The target was a cystatin domain-containing protein from Solanum, and the sequence used may represent one domain of it. The binding site lay across the face of its β-sheet and the adjoining loops, and the binder was a 93-residue miniprotein.

Target sequence: MRVLDETPVDPNDPNVVGIAKFAVDERNKQAQTNFELVKVNAGGTEVILDGTVYQLNISVIESQVSTTRLVAILVHPDGSKELMSFE

Starting binder sequence: DRNERLIREAYLKIVALVRLKAGEKRTKTVMGLTVTLDKERLVVLYKGRRFELPVSEASVESFKREFEKFVGDASIEEIKYILAMMHFALRQL

All structures and binding outcomes described here were computational predictions, and none was measured experimentally. Each design carried one substitution and was compared with the working design, the best found up to that point.

## Design 1: H87F

The binder's His87, in the third helix, rested against the target's Ile48. With H87F, the design was predicted to bind worse. No reliable complex emerged, so the contacts could not explain why a ring suited to a hydrophobic neighbour fared poorly here.

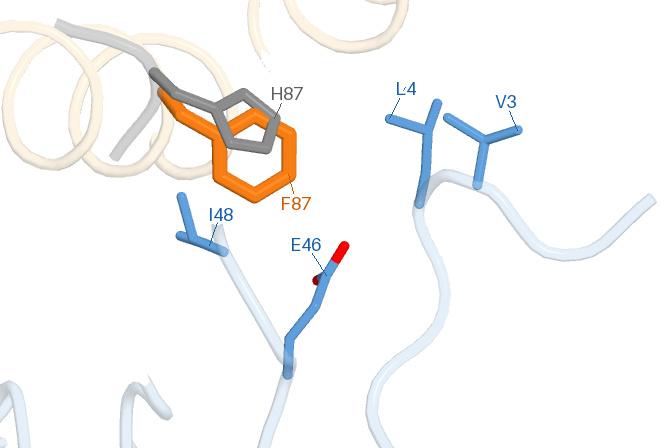
H87F near the target's Val3, Leu4, Glu46 and Ile48, with the old side chain gray, the new one orange and target residues blue. The close-ups each come from a single predicted structure, whose polar contacts are dashed; the description keeps to bonds found in a majority of the models.

## Design 2: K80D

In the same helix, Lys80 lay along the target's Leu49 and formed a salt bridge with Asp50. K80D was expected to give a weaker binder, and its placement was uncertain. Aspartate probably offered Leu49 too little surface while setting a negative charge beside Asp50.

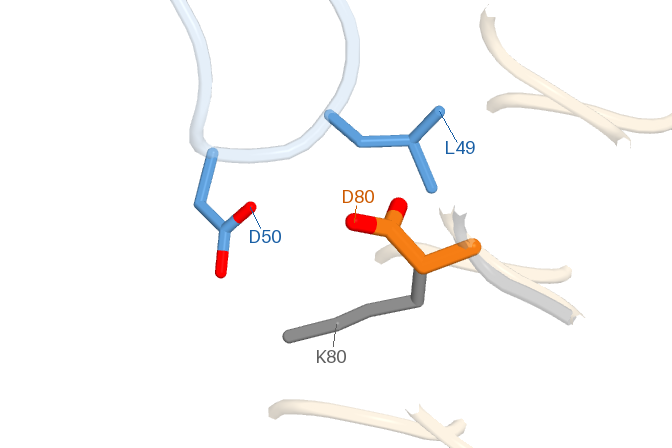
K80D beside the target's Leu49 and Asp50, superimposed on the earlier pose.

## Design 3: Y81T

The neighbouring Tyr81 contacted the target's Leu74, His76 and Glu82, hydrogen bonding to the last. Y81T was predicted to diminish binding and left no dependable arrangement of the chains. Threonine was presumably too short to stand in for a polar ring, and it also suits helices poorly.

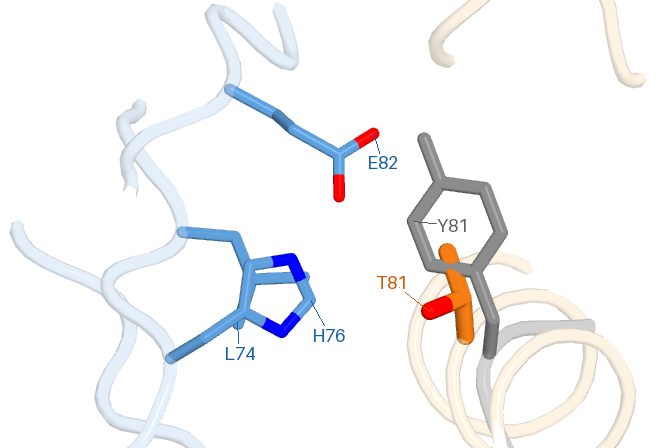
Y81T with the target's Leu74, His76 and Glu82.

## Design 4: L83W

Leu83, also in the third helix, only grazed the target's Leu49. The L83W design was inferior by the score and could not be positioned with confidence. The bulky indole may have lacked room at this edge of the interface.

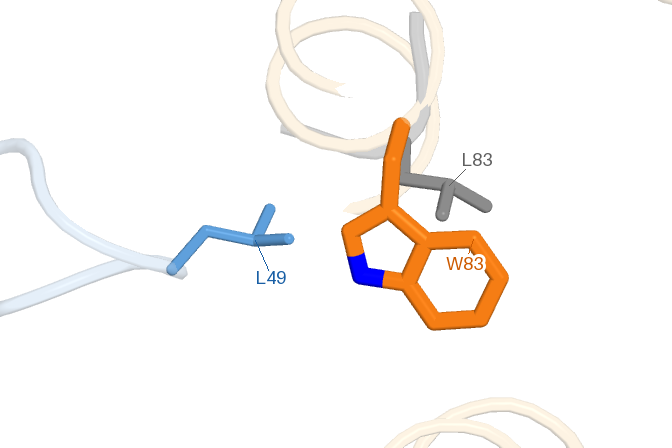
L83W near the target's Leu49, superimposed on the earlier pose.

## Design 5: M31R

Met31, in a binder loop, leaned on the target's Met84. M31R was predicted to boost binding, and the variant became the working design. Arginine kept the Met84 contact, so the contacts alone did not explain the gain, although its positive charge may have suited the nearby Glu82 of the target.

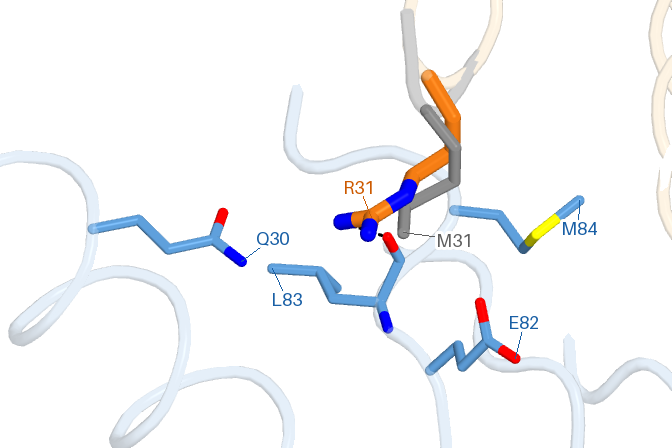
M31R with the target's Gln30, Glu82, Leu83 and Met84.

## Design 6: A84K

The binder's Ala84, in the third helix, sat in marginal contact with the target's Ile48, Leu49 and Leu74. A84K was expected to make a far weaker binder, with no settled binding mode. A long, charged side chain probably could not fit among these hydrophobic residues.

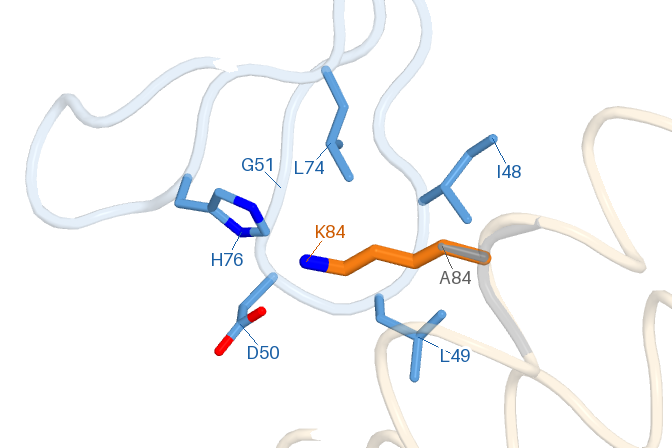
A84K among the target's Ile48, Leu49, Asp50, Leu74 and His76, superimposed on the earlier pose.

## Design 7: A84R

A84R placed arginine at the same position, where alanine had brushed Ile48, Leu49 and Leu74. Predicted binding was much worse, and the complex was again poorly defined. Both results suggested a tight, nonpolar space, though they did not separate the cost of size from that of charge.

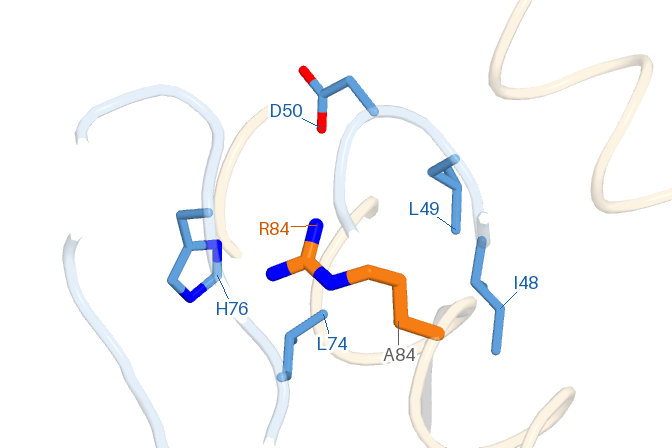
A84R among the target's Ile48, Leu49, Asp50, Leu74 and His76, superimposed on the earlier pose.

## Design 8: R31G

R31G removed the loop side chain that lay against the target's Met84. This design was far inferior by the score and yielded no trustworthy complex. Methionine and arginine could both reach Met84, whereas glycine could not and may also have loosened the loop.

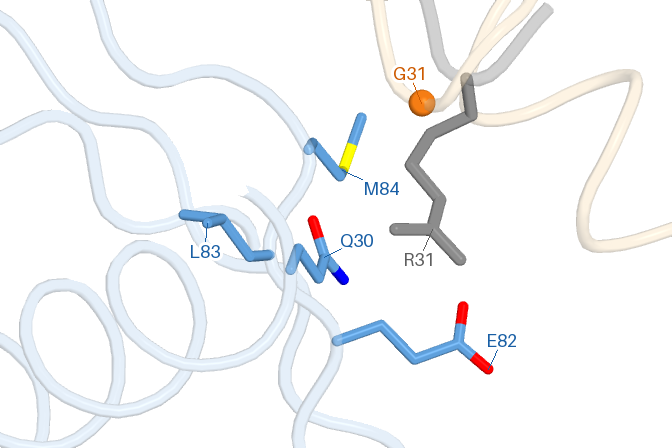
R31G with the target's Gln30, Glu82, Leu83 and Met84.

## Design 9: K28G

Lys28, on the binder's first strand, formed a salt bridge with the target's C-terminal Glu87. K28G was predicted to diminish binding sharply, leaving the binder's position unresolved. Loss of the charge pair was a likely cause, but glycine may also have destabilised the strand.

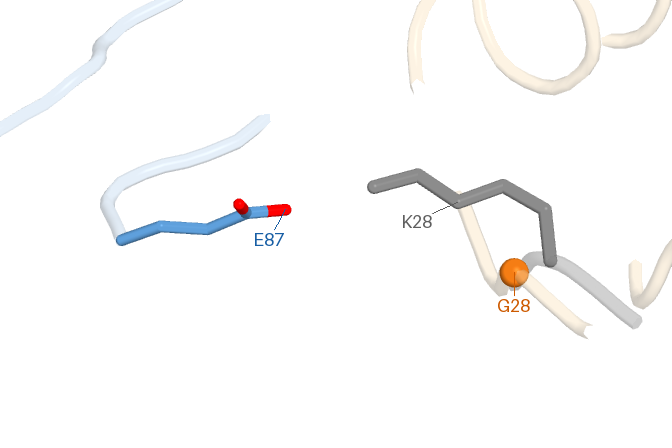
K28G opposite the target's Glu87.

## Design 10: L45V

Leu45, on the binder's third strand, had no persistent contact with the target. The L45V design was predicted to bind far worse and found no convincing orientation. Interface contacts offered no explanation, but the shorter valine may have disturbed the binder's own core.

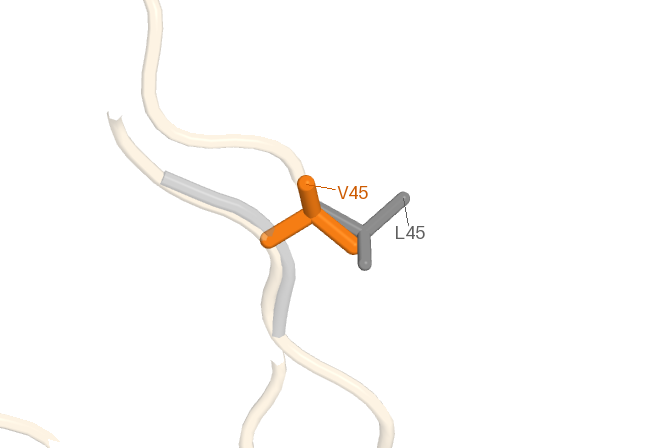
L45V superimposed on the earlier pose, with no target residue close enough to be drawn.

## Design 11: F88I

From the third helix, Phe88 pressed against Val53, Ala72 and Met84 on the target's sheet. F88I was expected to produce a much stronger binder and was carried forward alongside M31R.

Ile88 retained Val53 and Met84 but no longer reached Ala72. Elsewhere, the binder's Lys13 gained a salt bridge with Glu46, Ala16 met Leu4, and Lys28 lay closer along Glu87, while the binder's Leu83 lost touch with Leu49. The smaller hydrophobic side chain seemed to let the binder settle, bringing its first helix against the target.

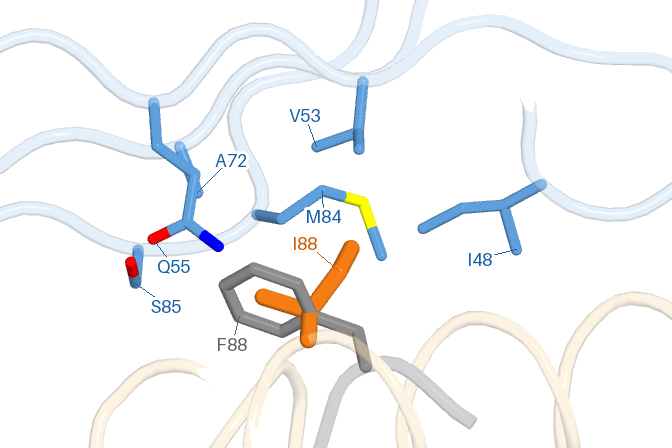
F88I with the target's Ile48, Val53, Gln55, Ala72, Met84 and Ser85.

## Design 12: I7W

Ile7, in the first helix, made only glancing contact with the target's Leu49. With I7W, the design was predicted to bind worse.

Trp7 did engage Leu49, as did the binder's Leu83, and Lys13 and Leu20 came to rest against Glu46 and Leu4 respectively. However, Leu6 lost Leu49, and Lys28 and Arg31 lost their packing against Glu87 and Glu82. The large ring apparently shifted the binder, costing more than it added.

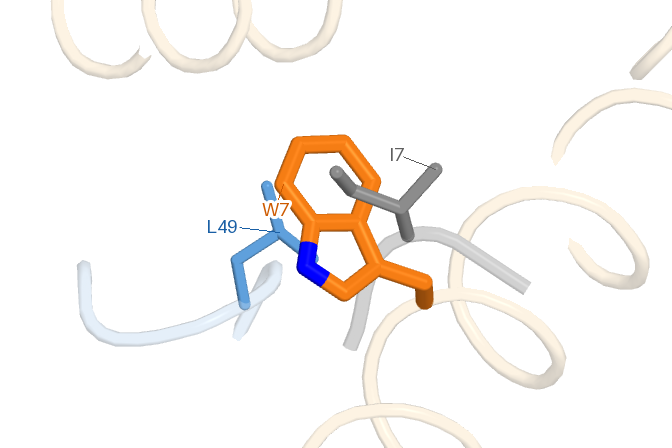
I7W beside the target's Leu49.

## Design 13: H87F

H87F was tried again, now with Arg31 and Ile88 present and with His87 hydrogen bonding to the target's Glu46 as well as touching Ile48. This time the design was superior by the score, and it became the working design.

Phe87 lay against both Glu46 and Ile48. The binder's Lys13 gave up its salt bridge with Glu46 and met Leu4, Leu83 regained Leu49, and Arg31 lost its packing against Glu82. Nonpolar contact appeared to outweigh the lost polar interactions. Replacing the adjacent Phe88 may have made room for the ring, although M31R also distinguished this background from the first.

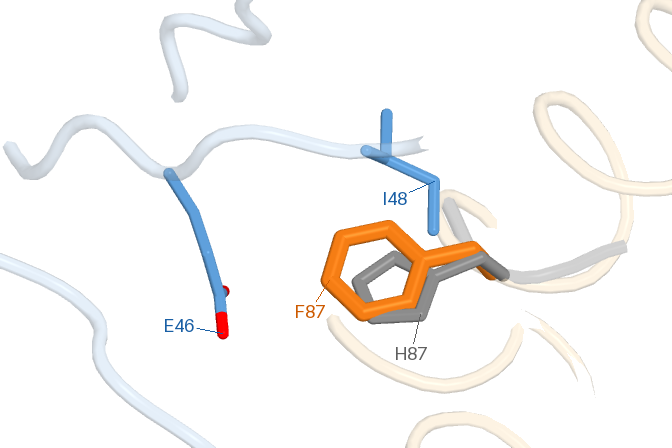
H87F with the target's Glu46 and Ile48.

## Design 14: K80Y

Lys80 still touched the target's Leu49 and paired with Asp50. K80Y left predicted binding essentially unchanged and was not retained. Tyrosine lay against both residues without a salt bridge. Taken with K80D, this suggested that a positive charge was dispensable if the side chain covered Leu49 and did not repel Asp50.

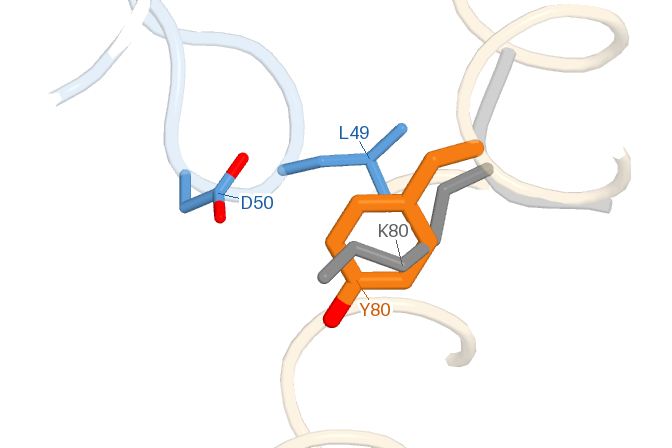
K80Y beside the target's Leu49 and Asp50.

## Design 15: R2K

Arg2, at the start of the first helix, just skimmed the target's Asp50. The R2K design was comparable by the score, so arginine stayed. Lysine made no lasting target contact, and exchanging basic residues at so peripheral a position probably mattered little.

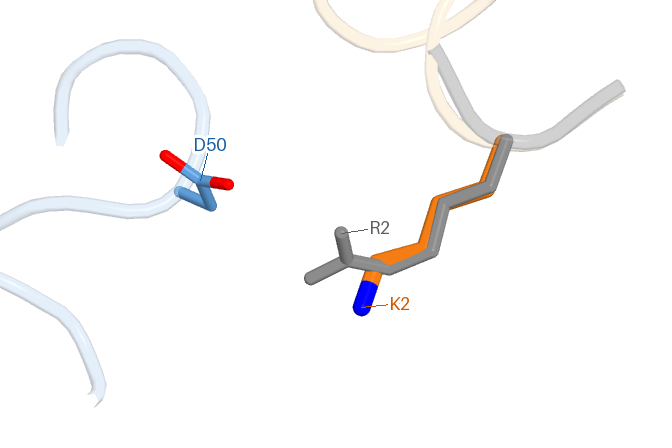
R2K near the target's Asp50.

## Design 16: Y81H

Tyr81 now hydrogen bonded to the target's Glu82 and contacted both it and Met84. Y81H was predicted to bind about as well and was not adopted. Histidine kept the Glu82 interactions but lost Met84, while the binder's Arg31 and Lys80 gained packing against Glu82 and Asp50 respectively. A polar ring able to reach Glu82 seemed sufficient, which would fit the earlier result with threonine.

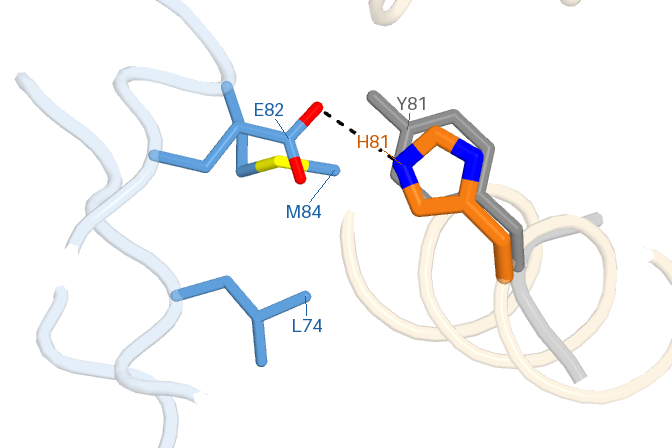
Y81H with the target's Leu74, Glu82 and Met84.

## The resulting design and the target's preferences

Design 13, combining M31R, F88I and H87F, was the best overall. It was predicted to bind far better than the starting binder, through a confidently modelled interface.

Final binder sequence: DRNERLIREAYLKIVALVRLKAGEKRTKTVRGLTVTLDKERLVVLYKGRRFELPVSEASVESFKREFEKFVGDASIEEIKYILAMMFIALRQL

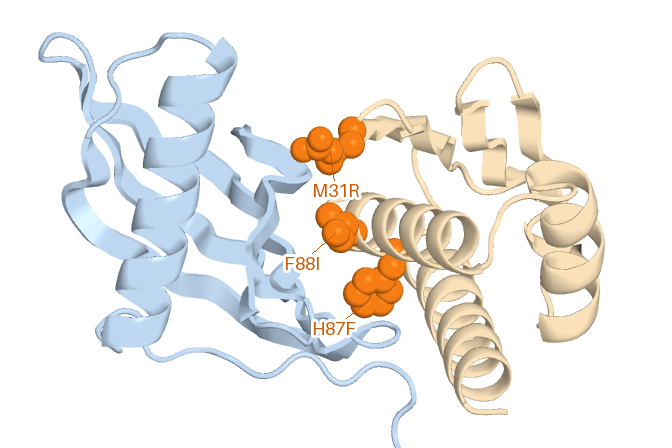
The final complex, with the target pale blue, the binder pale orange and side chains that differ from the start as orange spheres.

The predictions favored a closely fitted hydrophobic centre on the binder's third helix. Isoleucine was preferred to phenylalanine at position 88, against the target's Val53 and Met84, and alanine to long basic residues at position 84. Phenylalanine at 87, covering Glu46 and Ile48, was favored only once Ile88 and Arg31 were present. The binder's Leu6, Ala10 and Leu83 surrounded the target's Leu49, while Lys13, Ala16 and Leu17 met Leu4, and Val30 met Met84.

Around this centre, the predictions favored basic or polar partners for the target's acidic residues. In the final model, the binder's Lys28 paired with Glu87 and Arg91 with Glu46, while Arg31 paired with Glu82, touched Met84 and hydrogen bonded to the backbone of the target's Leu83. The binder's Gln92, never varied, hydrogen bonded to Gln55 and Ser85. Position 80 accepted lysine or tyrosine, and position 81 tyrosine or histidine.

The predictions disfavored tryptophan at binder positions 7 and 83, lysine or arginine at 84, aspartate at 80, threonine at 81, and glycine at 28 or 31. They also favored keeping Leu45, which lay away from the target but may have supported the binder's fold.